Side chain changes in a nanobody designed against Spiroplasma tRNA pseudouridine synthase A

The starting design is a nanobody that spans two patches of Spiroplasma tRNA pseudouridine synthase A. CDR1, CDR2 and some framework residues meet loops near the target's N terminus, while CDR3 reaches over to a mostly C-terminal surface. All structures and outcomes here are computed from models of the interface, not measured.

Target: MYYYLFTIQYDGTDFCGWAKQKGQPTIQGELELAISRVARNSVFRVVGASKTDSGVHAFDQKAWIELNFQPNVEGFLKALNRSLPLGIQVTNVEEISKDFRVRNCKEKTYEYKINLGQNNVFENRFYYLPKKALDLDKLKESLGLFVGTHDFFNFSGLKTEEKEMIETLRTINSIESDLNDDIFKITFKAKGFIRYQIRMIIGACLAYSLDKIDLDKIKRVLNLEEDKMPFIANPEGLMLKKIKY

Starting nanobody: EVQLLESGGGEVQPGGSLRLSCAASGFTLSSALTSWYRQAPGKQREWVSTIGPGGRTFYAESVKGRFTISRDNAKNTLYLQMSSLRAEDTAVYYCAALGVYAPDEDFIPLSSLNYWGQGTLVTVKP

Predicted complex (target, then binder):
């Protein structure tokens, strides 16, 4: 068996997330179909570094690929990209050991983009365009609450029965923001994130910036003093930007 | 209020054609992943086809080349054009929407991410 690390970019708009599901259009599913078409009768396995939600994009998704043959890497990459939908591209293939742990990274970087200016019809698939004016100072203030180590169960899509099987104590290394050309960009860095975690954090901060909730509500939910945050931000603003090993 | 209302089902001979419609209200169809599912008697609901907000279409292998999903944004209506119908296509057909946004809201309520229609029966005679 031969082992490769794929770097994958995708526009998540038309896909039901990364993880293969029964019959639904997913990034992993399309990649596996492309491998099957290019390398007929091959035996292979695909393990993604990050399970991105429906509609979420990636610049730097990584996948561990096990093949029962040793391909010509340049030719294989070109053939795969011809077979993949236009919204998915393999941008790099490198040889790795069997023991490489694709999900055991040092840090993942996600970016969430909010367009505070005029809609750009050429880029609007890759940012969130608010329907109401946001209080940017409130947005920045509330984002700061999530830096460091917290139990993020109530900022996740995990069901109660999943809590026993999935670590919910997580550390966010940094949440930084900048505004450039009316694009407010929020950058999250952590070793890993729970299902919906980033989008529920942003959802809470958006709700605060719109005066739908107060800051104490966010603190109480984060301290597990109240049930799950009831909001989740739109996926089109979210992109997996980088995975560092 | 989000609603999905299917129509266009009926009885058809093998090899025949039908066009299903799904009228949507309370949200913009083009903003969501919208799908057709079907459920045959005594079987689990199975996926048939999806059209994404970006317009890309996907089909289950069993219907590929015979069914066409499409959307009319002006009418806010999803379609499934079915041709070369077979007995195994007999089912109640449902439309569904994933990740629906209310027209005047800036985020999705966590409690309500997916909506389903009531279904329309398609019967392909033996």
């Amino acid at each position: 068996m031969y082992y490769y690390l794929f770097t994958i970019q995708y526009d998540g708009t038309d896909f039901c997330g990364w993880a293969k599901q029964k019959g639904q259009p997913t990034i992993q599913g399309e990649l596996e179909l492309a491998i099957s078409r290019v390398a007929r009768n091959s035996v292979f396995r695909v393990v993604g570094a990050s399970k991105t939600d429906s509609g979420v994009h990636a610049f730097d998704q990584k996948a561990w690929i096990e093949l029962n043959f040793q391909p010509n890497v340049e030719g294989f990459l070109k053939a795969l990209n011809r077979s993949l939908p236009l919204g998915i591209q393999v941008t790099n293939v490198e040889e790795i050991s069997k023991d490489f742990r694709v999900r055991n990274c040092k840090e993942k970087t996600y970016e969430y983009k909010i367009n505070l200016g005029q809609n750009n019809v050429f880029e609007n698939r890759f940012y969130y365009l608010p329907k109401k004016a946001l209080d940017l100072d409130k947005l920045k203030e509330s984002l700061g609450l999530f830096v460091g180590t917290h139990d993020f169960f109530n900022f996740s899509g995990l069901k109660t029965e999943e809590k026993e099987m999935i670590e919910t104590l997580r550390t966010i290394n940094s949440i930084e923001s900048d505004l450039n050309d009316d694009i407010f960009k929020i950058t999250f860095k952590a070793k890993g994130f729970i299902r919906y975690q980033i989008r529920m954090i942003i959802g809470a901060c958006l709700a605060y910036s719109l005066d739908k909730i107060d800051l104490d509500k966010i603190k109480r939910v984060l301290n597990l003093e109240e049930d799950k945050m009831p909001f989740i931000a739109n996926p089109e603003g979210l992109m997996l930007k980088k995975i560092k090993y | 209020e989000v609603q999905l209302l299917e129509s266009g089902g009926g009885e058809v001979q093998p090899g025949g054609s039908l066009r299903l419609s799904c009228a949507a209200s309370g949200f913009t169809l083009s903003s969501a992943l919208t799908s057709w599912y079907r459920q045959a008697p005594g079987k689990q609901r199975e996926w048939v086809s999806t059209i994404g907000p970006g317009g890309r279409t996907f089909y289950a292998e069993s219907v590929k080349g015979r069914f066409t999903i499409s959307r009319d944004n002006a009418k806010n209506t999803l379609y499934l054009q079915m041709s070369s119908l077979r007995a195994e296509d007999t089912a109640v057909y449902y439309c569904a929407a994933l990740g629906v946004y209310a027209p005047d809201e800036d985020f999705i309520p966590l409690s309500s991410l997916n909506y389903w229609g009531q279904g329309t029966l398609v019967t392909v005679k033996p």

Numbering runs sequentially along each chain, without an antibody scheme. Binder Leu33, Pro53, Gly54, Arg56 and Phe58 gather around target Thr13 to Cys16, and binder Ile108 and Leu110 pair their backbones with target Ile232 and Pro230. Each design is built on and compared with the baseline, meaning the best design so far.

Changing isoleucine 108 to tyrosine in CDR3 lowers predicted affinity. Both residues pair with the backbone of target Ile232 and lie against it. Tyrosine adds a hydrogen bond to target Arg199, but binder Asp106 stops packing against target Tyr128, so the ring may unsettle the loop. Isoleucine stays.

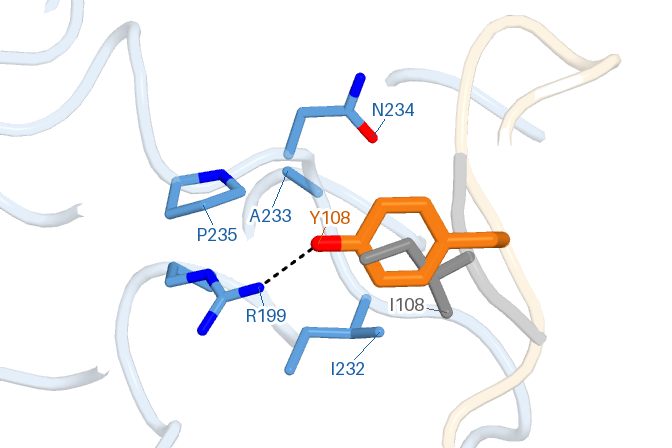
Isoleucine 108 to tyrosine near target Arg199 and Ile232, with the old side chain gray, the new one orange and target residues blue. Only one of the repeated predictions is pictured each time, with dashes for its possible hydrogen bonds; some don't hold up in repeat predictions, and the text doesn't count them.

With leucine 33 to serine in CDR1, predicted affinity is far lower. Leucine rests on target Asp14 and Cys16, whereas the serine design cannot be placed reliably on the target. There are no new contacts to read, though serine is plausibly too small to support this patch. Leucine stays.

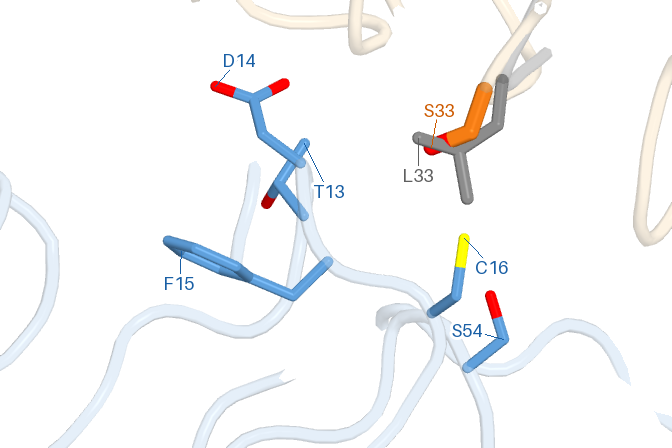
Leucine 33 to serine beside target Thr13 to Cys16 and Ser54.

Tyrosine 101 to arginine in CDR3 gives much higher predicted affinity. Tyrosine lies against target Asn234 and Pro235. Arginine keeps the Asn234 contact and forms a salt bridge with target Glu236, and that charge pairing is the likely source of the gain. Elsewhere, binder Leu113 picks up target Ile232, while binder Arg56 loses a backbone hydrogen bond to target Asp14. This becomes the baseline.

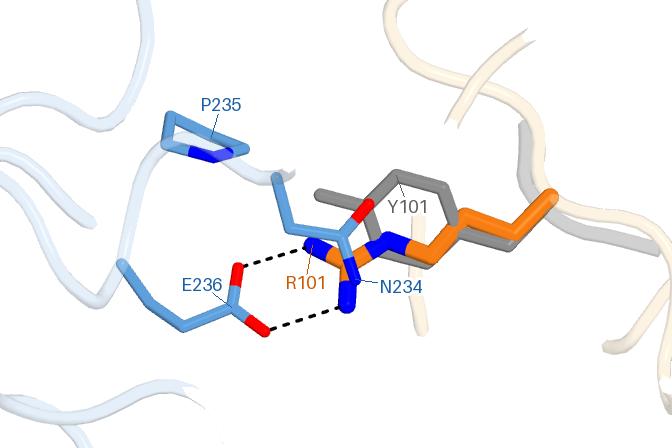
Tyrosine 101 to arginine beside target Asn234, Pro235 and Glu236.

Changing leucine 98 to glutamate in CDR3 raises predicted affinity. Leucine only grazes target Ser54, while glutamate hydrogen bonds to it, suggesting that a polar partner suits this spot. Binder Leu33 also gains target Phe15 and binder Arg56 recovers its bond to Asp14, although binder Ala102 loses a backbone bond to target Lys131. Glu98 is carried forward.

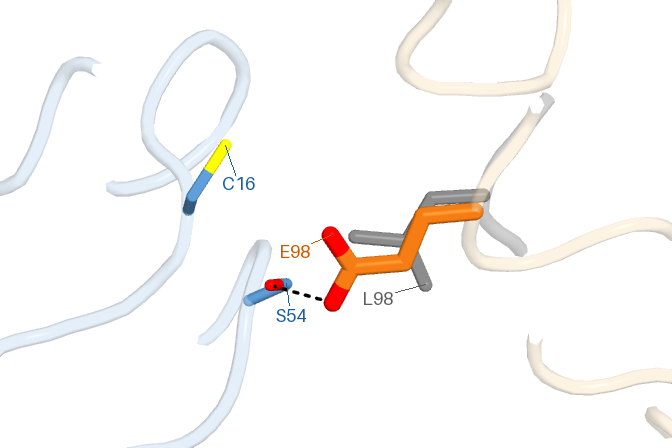
Leucine 98 to glutamate near target Cys16 and Ser54.

Phenylalanine 58 to histidine in CDR2 leaves predicted affinity about the same. Either ring sits on target Phe15 and Pro25, and histidine trades packing against target Asp14 for a hydrogen bond to its backbone, apparently an even exchange. Binder Glu105 gains a salt bridge to target Lys212 and binder Asp106 meets target Pro130, with no net benefit. The baseline keeps phenylalanine.

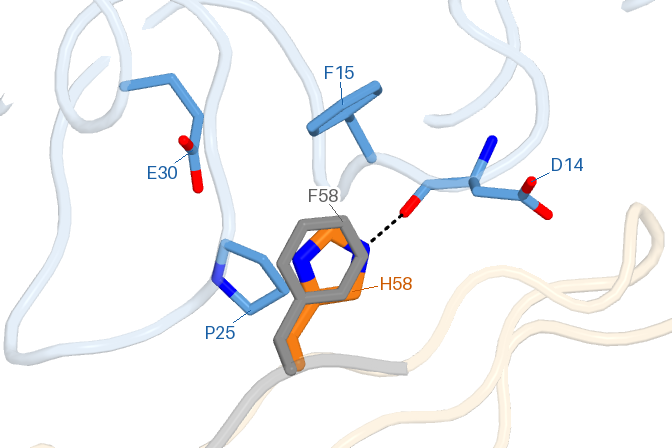
Phenylalanine 58 to histidine among target Asp14, Phe15, Pro25 and Glu30.

For glutamate 98 to valine, predicted affinity comes out lower. Valine's short, nonpolar side chain hardly reaches target Ser54 and cannot hydrogen bond to it, which supports the idea that this bond matters. The distant contacts with target Lys212 and Pro130 appear again without compensating, and glutamate remains.

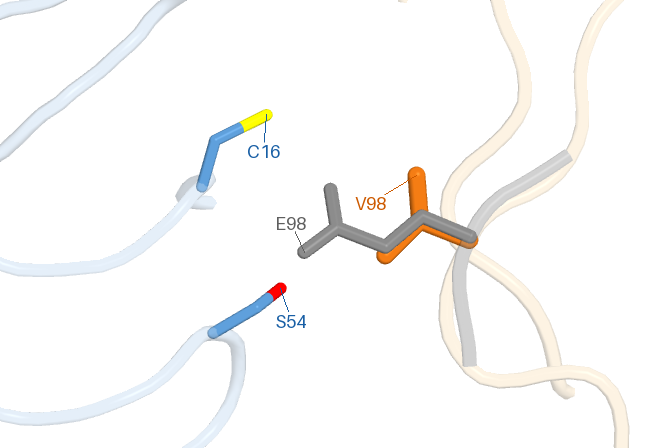
Glutamate 98 to valine near target Cys16 and Ser54.

Combining phenylalanine 107 to valine with leucine 113 to phenylalanine, both in CDR3, lowers predicted affinity. Phe107 touches target Ala207, Leu210, Lys212 and Phe231. Valine keeps only Phe231 of these and meets Gly203 and Leu206 instead. Position 113 contacts target Tyr196 and Ile232 either way. Binder Leu110 loses target Lys228, while binder Glu105 and Asp106 gain contacts. Losing the ring at 107 may be the cost, but the two changes cannot be separated, and neither is kept.

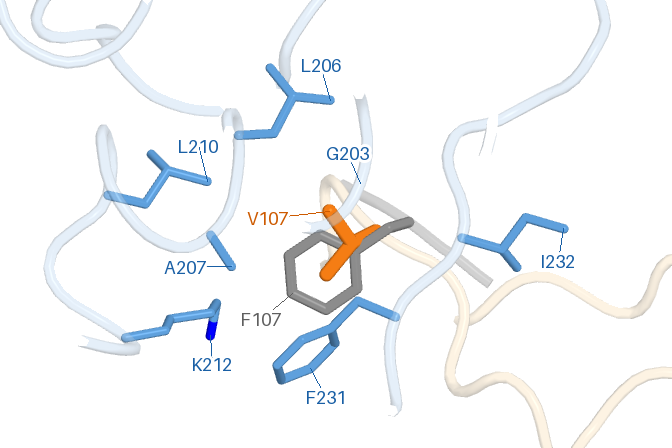
Phenylalanine 107 to valine among target Gly203, Leu206, Ala207, Leu210, Lys212 and Phe231.

Glycine 55 to histidine in CDR2 makes little difference to predicted affinity. Both residues only brush target Asp14, so the added ring seems to find nothing to hold. Binder Glu105 and Asp106 gain contacts with target Lys212, Pro130 and Lys132 to no evident effect. Glycine stays.

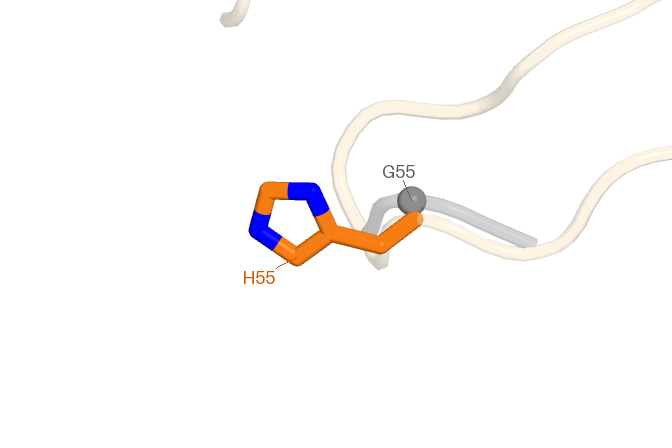
Glycine 55 to histidine, with no target residue near enough to draw.

Changing proline 53 to tyrosine in CDR2 sends predicted affinity far lower. Proline rests on target Thr13. Tyrosine keeps that contact, reaches target Gly55 and makes a backbone hydrogen bond to target Asp14, but binder Leu33 comes away from target Asp14 and Phe15. The bulky ring may displace its neighbor, or the loop may need proline's rigidity. Proline is retained.

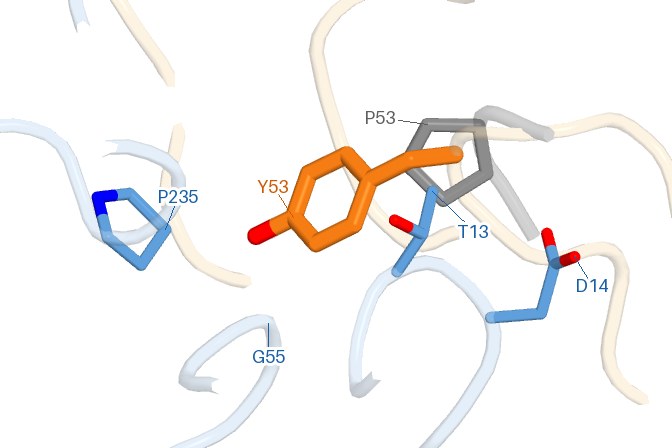
Proline 53 to tyrosine near target Thr13, Asp14 and Gly55.

The design with glutamate 98 to leucine and alanine 102 to serine, both in CDR3, has lower predicted affinity. Leucine lies against target Cys16 and Ser54 but gives up the hydrogen bond. Ala102 scarcely meets target Lys131, whereas Ser102 bonds to it through the backbone, as does binder Glu105. The result fits the earlier preference for glutamate at 98, although serine's own effect is unknown. Both changes are dropped.

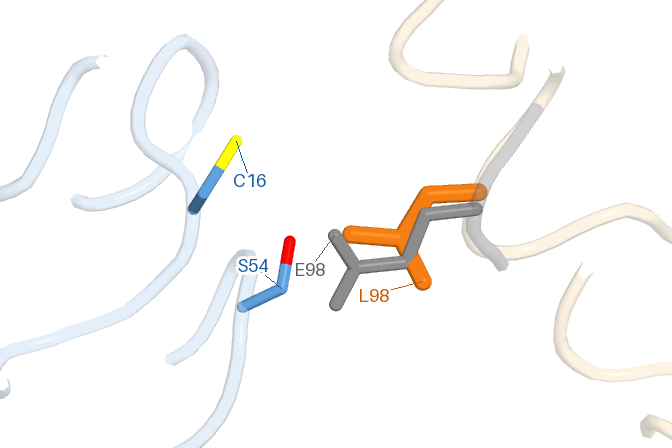
Glutamate 98 to leucine near target Cys16 and Ser54.

With phenylalanine 107 to tyrosine and leucine 110 to tryptophan in CDR3, predicted affinity is essentially unchanged. Tryptophan keeps leucine's contacts with target Lys228, Pro230 and Ile232 and adds Gly157 and Tyr196, while Tyr107 holds on to target Phe231 alone. Binder Asp106 loses contacts with target Tyr128 and Lys131, and binder Asp104 and Glu105 gain polar ones with target Lys212 and Asn234. Gains and losses may cancel, and the baseline stands.

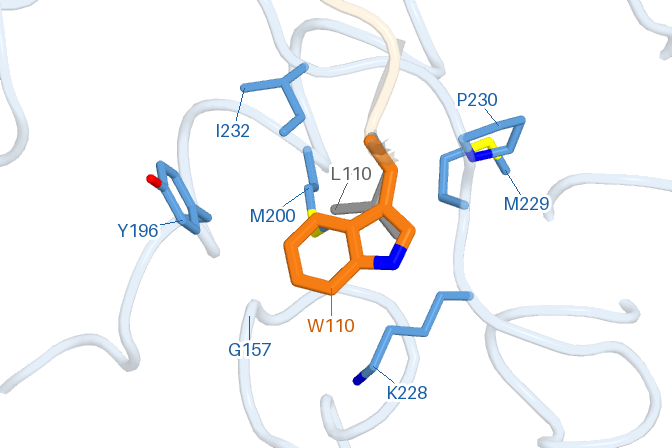
Leucine 110 to tryptophan among target Gly157, Tyr196, Lys228, Pro230 and Ile232.

Phenylalanine 58 to tryptophan results in lower predicted affinity. The larger ring still covers target Phe15 and Pro25 but no longer engages target Asp14. Since phenylalanine and histidine both reach that residue and fare alike, a single ring seems the better fit. Phenylalanine stays.

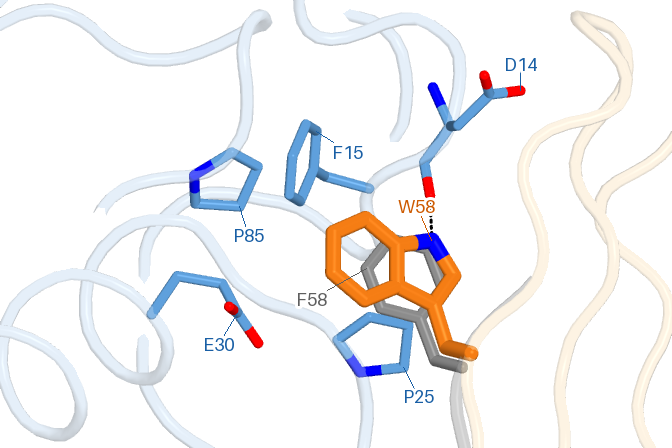
Phenylalanine 58 to tryptophan near target Asp14, Phe15 and Pro25.

Pairing leucine 33 to histidine in CDR1 with proline 109 to tyrosine in CDR3 gives higher predicted affinity. Histidine preserves leucine's packing against target Asp14, Phe15 and Cys16, adds Ser54, and hydrogen bonds to the backbone of Thr13 and Phe15. Its ring can both fill space and satisfy exposed backbone groups. Pro109 only skims target Pro230, whereas tyrosine lies against target Phe231. Binder Arg56 loses its backbone bond to Asp14. Either change could account for the gain, and both enter the baseline.

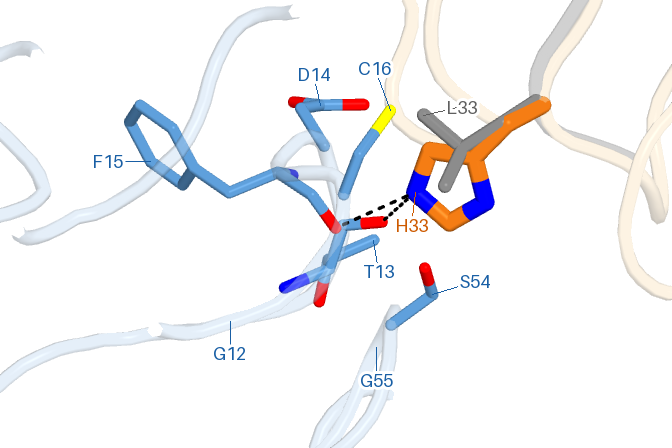
Leucine 33 to histidine beside target Thr13 to Cys16 and Ser54.

Glycine 52 to asparagine in CDR2, together with glutamate 105 to histidine in CDR3, makes predicted affinity much lower. Glycine is only marginally in touch with target Asp14, while asparagine presses on it and bonds to its backbone. However, binder His33 loses its bond to target Phe15 and its packing against Ser54, and binder Trp47 loses target Pro25. His105 has no stable contact, where glutamate grazed target Lys131. Crowding at 52 is a reasonable guess, but it is not tested alone. Neither change is kept.

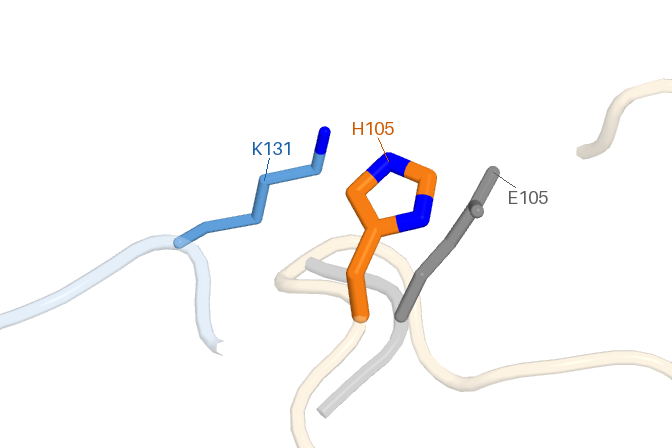
Glutamate 105 to histidine near target Lys131.

After proline 53 to serine, predicted affinity is lower. Packing against target Thr13 gives way to a hydrogen bond with its backbone. Binder His33 likewise swaps packing for a hydrogen bond at target Ser54, and binder Arg56 regains its bond to Asp14. With both a small and a large replacement falling short, proline's shape or stiffness probably matters, and it stays.

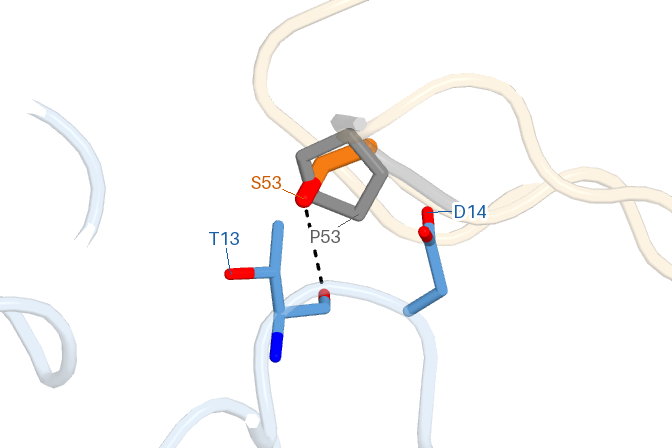
Proline 53 to serine beside target Thr13 and Asp14.

Isoleucine 108 to valine holds predicted affinity about level. Both make the same backbone hydrogen bond with target Ile232, which should not depend on isoleucine's extra carbon. Binder Tyr109 gains target Pro230, while binder Asp106 loses its hold on target Lys131. The baseline keeps isoleucine.

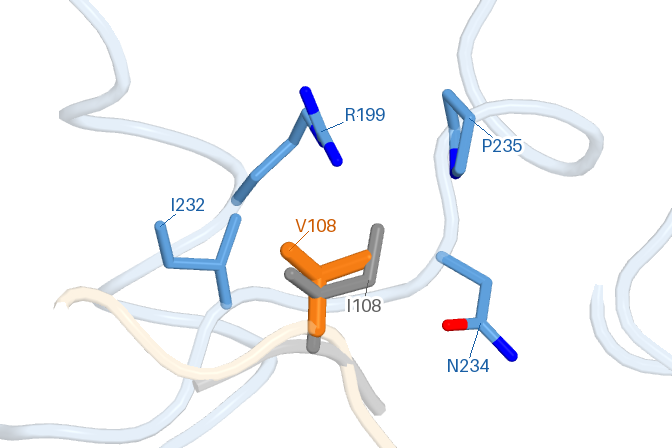
Isoleucine 108 to valine near target Arg199, Ile232, Asn234 and Pro235.

The best design overall carries leucine 33 to histidine, leucine 98 to glutamate, tyrosine 101 to arginine and proline 109 to tyrosine. Its predicted affinity is far higher than the starting design's, and its interface is modelled with confidence.

Final nanobody: EVQLLESGGGEVQPGGSLRLSCAASGFTLSSAHTSWYRQAPGKQREWVSTIGPGGRTFYAESVKGRFTISRDNAKNTLYLQMSSLRAEDTAVYYCAAEGVRAPDEDFIYLSSLNYWGQGTLVTVKP

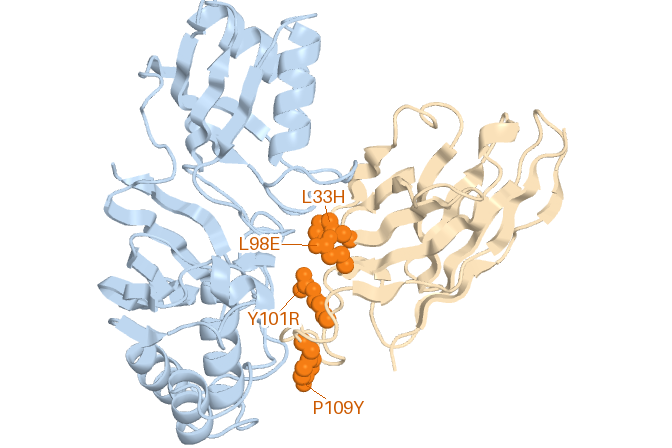
The final complex, with the target pale blue, the binder pale orange and the side chains that differ from the start as orange spheres.

Against this target, the predictions most clearly favor arginine at binder position 101, facing target Glu236, and glutamate at 98, bonding to target Ser54. The target loop from Thr13 to Cys16 is best met by a substantial side chain at 33, proline at 53 and a single ring at 58. His33 is favored in combination with Tyr109, which lies on target Phe231. Further along CDR3, the favored designs keep an aromatic residue at 107, aliphatic ones at 108 and 113, and the backbone pairing of 108 and 110 with target Ile232 and Pro230.

The predictions argue against serine at 33, replacing Pro53, leucine or valine at 98, tryptophan at 58, tyrosine at 108, and the pairs Val107 with Phe113 and Asn52 with His105. Several of those designs add a hydrogen bond and still have lower predicted affinity, so a new contact should always be weighed against what its neighbors lose.